Scientist: The target is a PLAT domain-containing protein from Pseudomonadota: MHKQNKTNVFATSLLALMVLNTADADEVQILAADVENSGGNRWSVNVTLQHDDTGWDHYADNWRVVDGEGSTLGERVLLHPHVDEQPFTRGLGGVVVPEGMTMVYIEAHDSVHGWTPKRLDVDLSKATGGRLRVEAE

The starting minibinder is: QEHLSYAEIVARVGALKIIDEDLEAKIKKLVAKGQLGEDDQREMATLLAQLKIVKAMLNGLEEMVGNFPEQQ

Modelled complex:
Amino acid sequence: MHKQNKTNVFATSLLALMVLNTADADEVQILAADVENSGGNRWSVNVTLQHDDTGWDHYADNWRVVDGEGSTLGERVLLHPHVDEQPFTRGLGGVVVPEGMTMVYIEAHDSVHGWTPKRLDVDLSKATGGRLRVEAE
Amino acid sequence: QEHLSYAEIVARVGALKIIDEDLEAKIKKLVAKGQLGEDDQREMATLLAQLKIVKAMLNGLEEMVGNFPEQQ
Repeated sequence: MHKQNKTNVFATSLLALMVLNTADADEVQILAADVENSGGNRWSVNVTLQHDDTGWDHYADNWRVVDGEGSTLGERVLLHPHVDEQPFTRGLGGVVVPEGMTMVYIEAHDSVHGWTPKRLDVDLSKATGGRLRVEAE
Repeated sequence: QEHLSYAEIVARVGALKIIDEDLEAKIKKLVAKGQLGEDDQREMATLLAQLKIVKAMLNGLEEMVGNFPEQQ
């Protein structure tokens, strides 16, 4: 009897966690983007991902920067699984963002499920000193 | 330091993938034994050291790709 309340809370929390994580655990999680203006319309983009990479059959293999119409502004190929290096960050330099465009989006891809439906929104107008970090909520 | 084309990077990754898969299969087989004898422990240490080198080479090639913003 002394541990039933904790056991019930623990089991309930585990079930809620499992329900909340089933779709997200299979998708690449975009944890953060760090952007830096490198002159004019050009940006350096560093994206931090989390994904349960298991090997060559299933891993995060790409991320990209897209505009509001879904057009790709830059694409970063991830060439191998990162089974033990999680979370991980990879960068892409020289991303051209058309003049006047302030909203860009990060999308990530895995070799089994394709592009994630959830994006990371990056509002470049919020950059200070040409730099901005955006974290997932 | 060297400038590789994207095609050359992909080819090297393909070769390293074969080696990586072989090393991981051997490590998995040893892990499945449960208790490792002295010879098994030495083999595991060798395999892990080789895998570390392969992963470092893969990471290096992956960093080179970050210098090609559109891959074309």

Colleague: All structures and outcomes here come from comparing computed models of the complex, not from measurements.

Scientist: The binder's D20, in helix 1, hydrogen-bonds to the target's loop residue W56. What does D20L do to binding?

Colleague: It weakens predicted binding, so the starting design remains our template. Leucine only grazes W56, and the binder's E21 and L58 lose their contact with that ring. New polar contacts from helix 2 to the target's H80, D84 and E85 apparently cannot make up for the looser hold on the tryptophan.

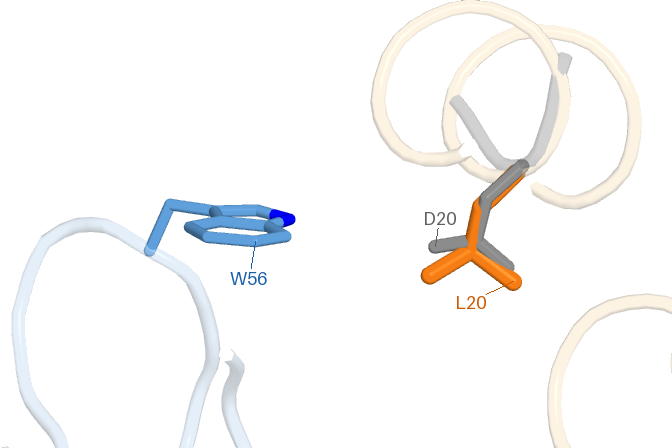
D20L beside target W56, with the old side chain gray, the new one orange and target residues blue. Here and below, any dashes link polar atoms that lie close in one sampled model; the description keeps to bonds found in a majority of the models.

Scientist: In helix 2, E62 lies against the target's L78, L79 and H80, forms a salt bridge with R90, and hydrogen-bonds to H82, with backbone hydrogen bonds involving R76 and L79. Tell me whether the E62D mutant gains or loses affinity.

Colleague: It gains predicted affinity and becomes the template. Aspartate gives up the H82 bond but pairs with both target arginines, R76 and R90. The binder's E63 trades its R90 salt bridge for packing, V65 meets R76, and G66 makes a backbone-to-backbone hydrogen bond with target G93. The shorter acid probably lets the helix settle closer to the target's strands.

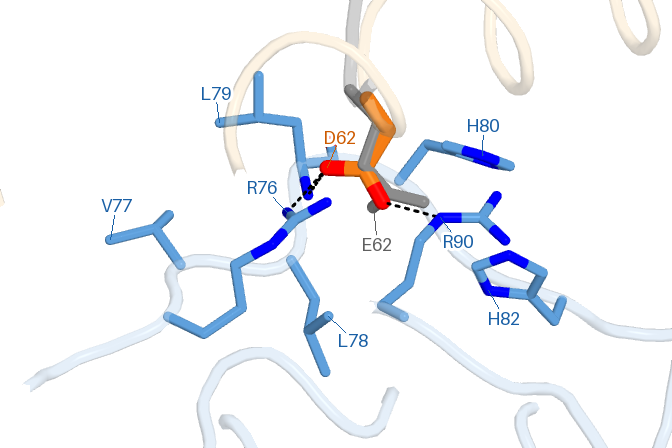
E62D among target residues including R76, L79, H82 and R90.

Scientist: Our E63 now rests against the target's R90. Does E63K make this a better binder?

Colleague: No, it's predicted to be about the same, and we keep glutamate. Lysine also leans on R90, though the binder's N59 loses its hydrogen bond to target H80. Charge seems to matter little here.

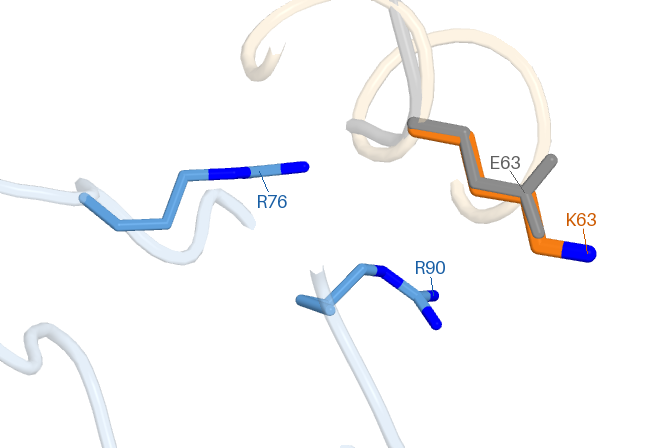
E63K with target R76 and R90.

Scientist: K17 in helix 1 lies against the target's W56. What does K17W do to binding?

Colleague: It weakens predicted binding sharply, leaving no reliable placement for the binder. Lysine's slender, flexible chain may fit along the ring where a second tryptophan cannot.

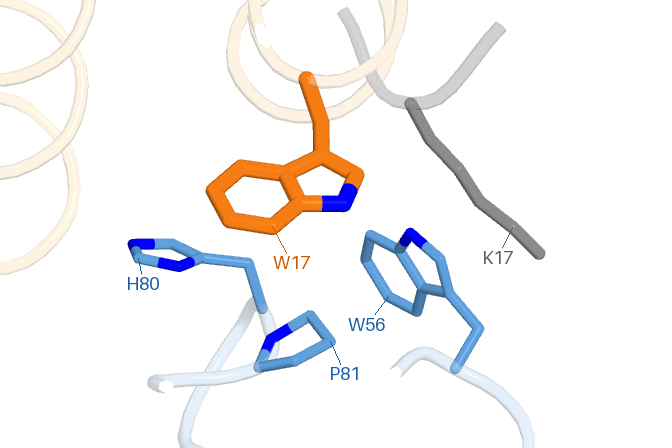
K17W with target W56, H80 and P81.

Scientist: Our D62 bridges the target's R76 and R90. Does the D62Y mutant gain or lose affinity?

Colleague: It loses a great deal in the prediction, and how it would dock is uncertain. Tyrosine removes the negative charge and probably crowds the site.

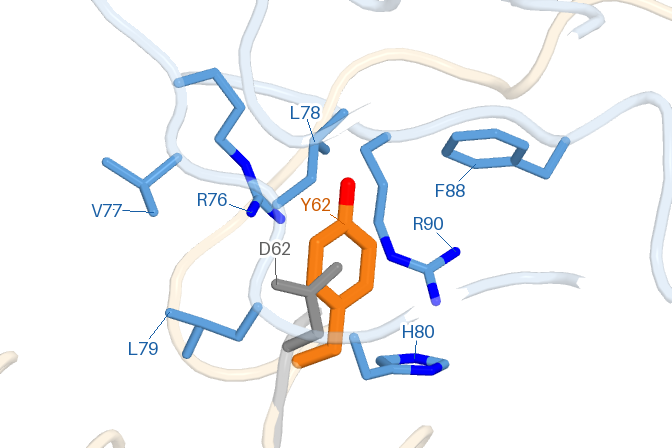
D62Y overlaid on the template's pose, near target R76, H80, F88 and R90.

Scientist: D62 also touches the target's L78 and L79. Does D62V make a better binder?

Colleague: No, a far worse one as modelled, with no trustworthy arrangement of the complex. Valine is compact but cannot pair with arginines, which suggests that small size is not enough.

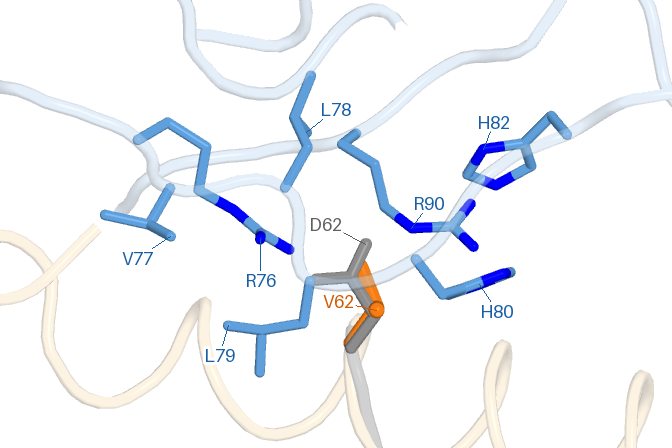
D62V overlaid on the template's pose, near target R76, L78, L79 and R90.

Scientist: That same aspartate hydrogen-bonds to the backbone of target L79. What does D62S do?

Colleague: It greatly weakens computed binding, and no convincing binding mode emerges. Serine can form hydrogen bonds, but likely lacks the reach and charge needed here. D62 stays.

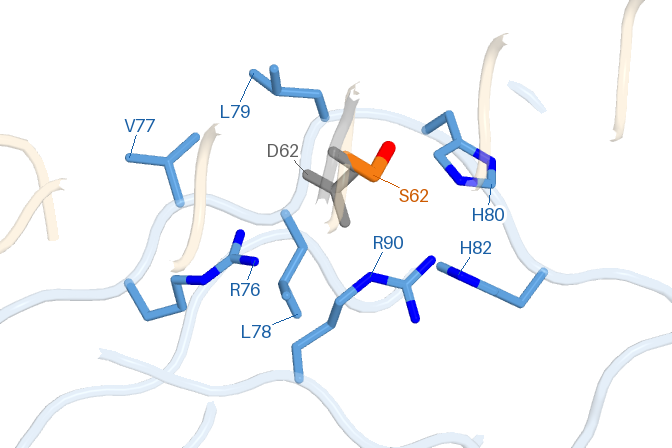
D62S overlaid on the template's pose, near target R76, L79, H80 and R90.

Scientist: Y6, early in helix 1, only brushes V77 on a target strand. Tell me whether Y6I gains or loses affinity.

Colleague: It loses predicted affinity heavily. Isoleucine finds no lasting contact and the binder shifts, separating its D62 from target L78 and its Q72 from target E75. Tyrosine's slight contact doesn't explain so large a loss; perhaps the ring supports the binder's own fold.

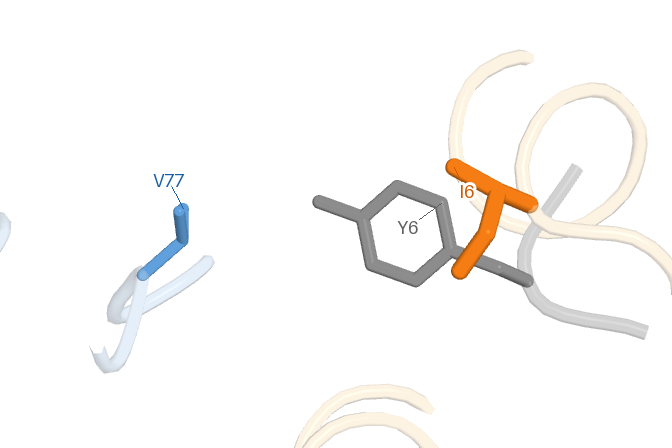
Y6I beside target V77.

Scientist: L58 in helix 2 nestles against the target's W56 and H80. Does L58H improve the binder?

Colleague: No, it's predicted to be much worse, with no dependable position on the target. Those two rings probably favor a nonpolar neighbor over the more polar histidine.

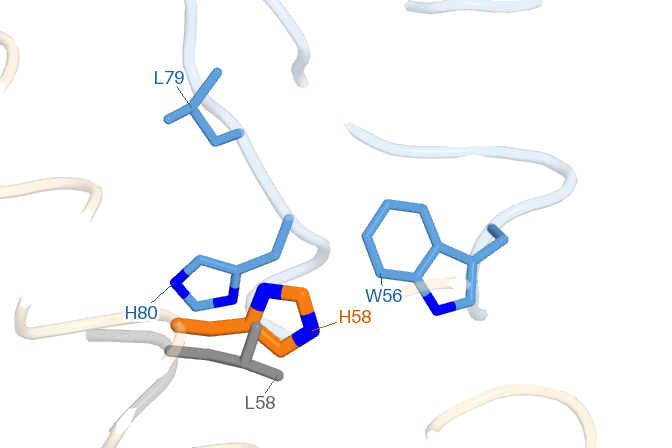
L58H with target W56, L79 and H80.

Scientist: Back at our K17, alongside target W56, what does K17D do to binding?

Colleague: It severely weakens modelled binding, and the docking is unresolved. Since tryptophan also fares badly, lysine may supply both a flexible hydrocarbon stretch and a positive charge suited to an aromatic ring.

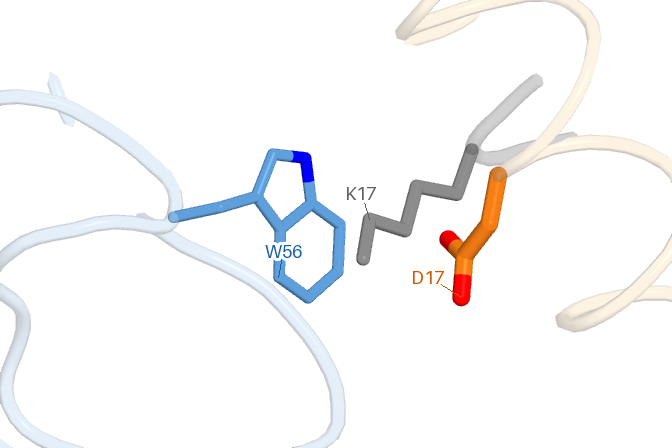
K17D beside target W56.

Scientist: The template still has E63 against target R90. Does E63D gain or lose affinity?

Colleague: Neither; predicted affinity is essentially unchanged, so the template stands. Aspartate just skims the target's R76 and R90. As with lysine, the result suggests this side chain contributes little.

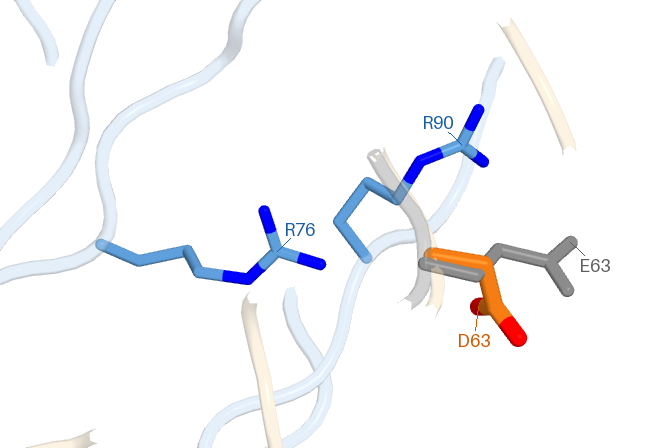
E63D with target R76 and R90.

Scientist: N59 in helix 2 hydrogen-bonds to the target's H80, E85 and R90. Does N59Y make a better binder?

Colleague: No, a much worse one in the prediction, which cannot place it with confidence. Asparagine's small amide both donates and accepts hydrogen bonds, and a bulky tyrosine probably cannot serve the same partners.

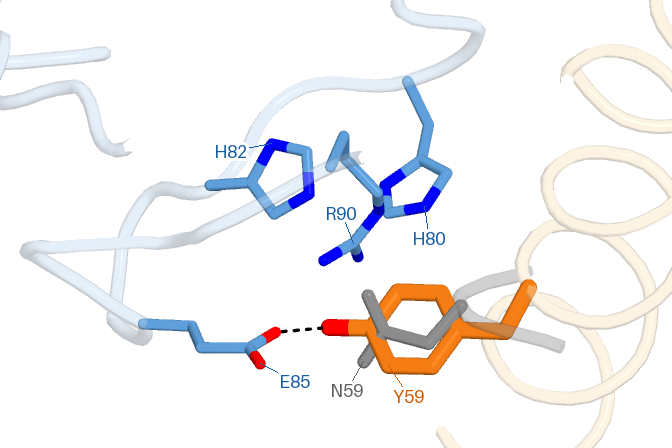
N59Y with target H80, H82, E85 and R90.

Scientist: E24 in helix 1 has no consistent contact with the target. What does E24V do to binding?

Colleague: It strengthens predicted binding, and the mutation joins E62D in the template. The binder shifts on the target, but valine makes no stable contact either, so the contacts leave this gain unexplained.

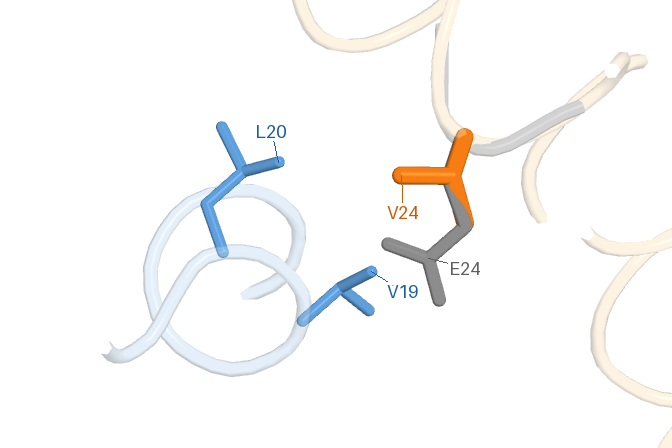
E24V with target V19 and L20, the previous binder overlaid on the new pose.

Scientist: V65 in helix 2 sits against the target's R76 and L79. Tell me whether V65A gains or loses affinity.

Colleague: It gains a great deal of predicted affinity and is carried forward. Alanine hardly reaches either residue, and our E63 leaves target R90, but P69 in the binder's loop now lies against the target's G93 and G94. Less bulk probably lets that end of the binder approach the strand.

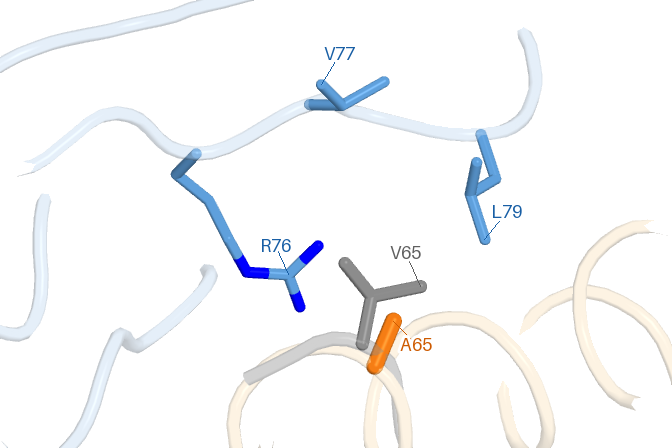
V65A with target R76, V77 and L79.

Scientist: With A65 only just reaching target R76 and L79, does A65W make a better binder?

Colleague: No, it's predicted to be far worse, so alanine stays. Tryptophan does contact the target's V77 and L79, but the binder moves. Its D62 leaves target L78, its G66 loses the backbone bond to G93, and its P69 parts from L92. Bulk here seems to wedge the surrounding contacts apart.

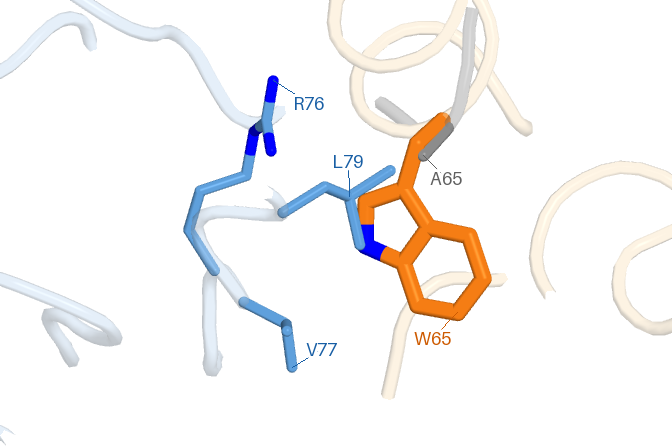
A65W with target R76, V77 and L79, the template overlaid on the new pose.

Scientist: In this template, D62 still pairs with the target's R76 and R90. What does D62H do to binding?

Colleague: It weakens predicted binding drastically, with no credible docked structure. Histidine is larger and lacks the negative charge, so it presumably cannot hold the arginines.

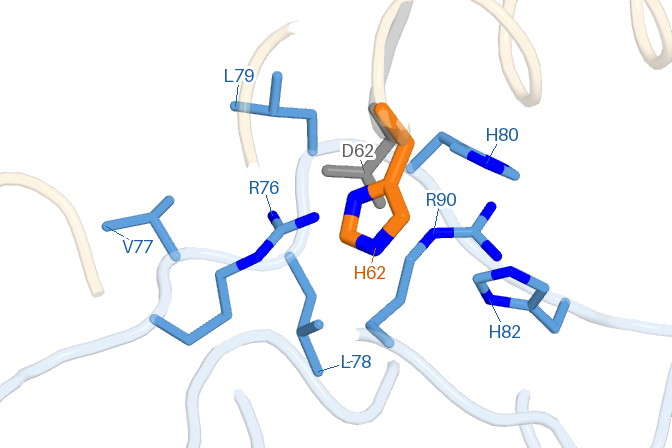
D62H overlaid on the template's pose, near target R76, L79, H80 and R90.

Scientist: Which design ranks best overall?

Colleague: The one carrying E24V, E62D and V65A. Its interface is confidently modelled, and it is predicted to bind far better than the start. Its sequence is: QEHLSYAEIVARVGALKIIDEDLVAKIKKLVAKGQLGEDDQREMATLLAQLKIVKAMLNGLDEMAGNFPEQQ

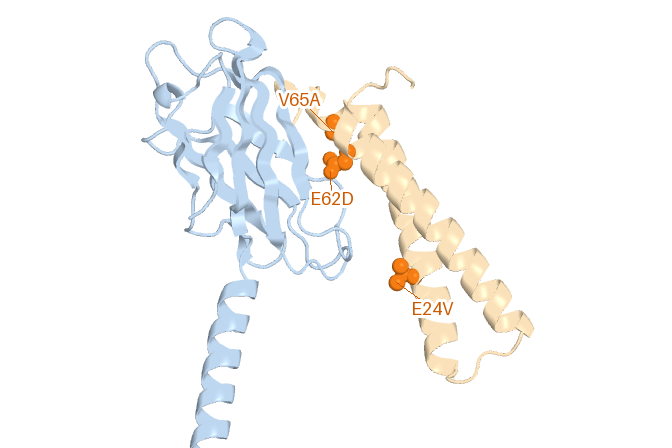
The final complex, with the target pale blue, the binder pale orange, and the E24V, E62D and V65A side chains as orange spheres.

Scientist: So what does this target want from a binder?

Colleague: The predictions favor an acid at binder position 62, preferably aspartate, pairing with the target's R76 and R90 and bonding to the backbone of L79. Nearby, they favor a small amide at 59 for the target's H80, E85 and R90, and a nonpolar leucine at 58 against W56 and H80. Helix 1 holds target W56 through K17, E21 and a hydrogen bond from D20.

They also favor a small side chain at binder position 65, which seems to let G66 and P69 lie along the target strand from L92 to G94. Tyrosine at 6 and valine at 24 are preferred for less clear reasons, while 63 accepts either charge. The models argue against removing the acid at 62, adding aromatic bulk at 17, 59 or 65, and disturbing the residues around target W56 with aspartate at 17, leucine at 20 or histidine at 58.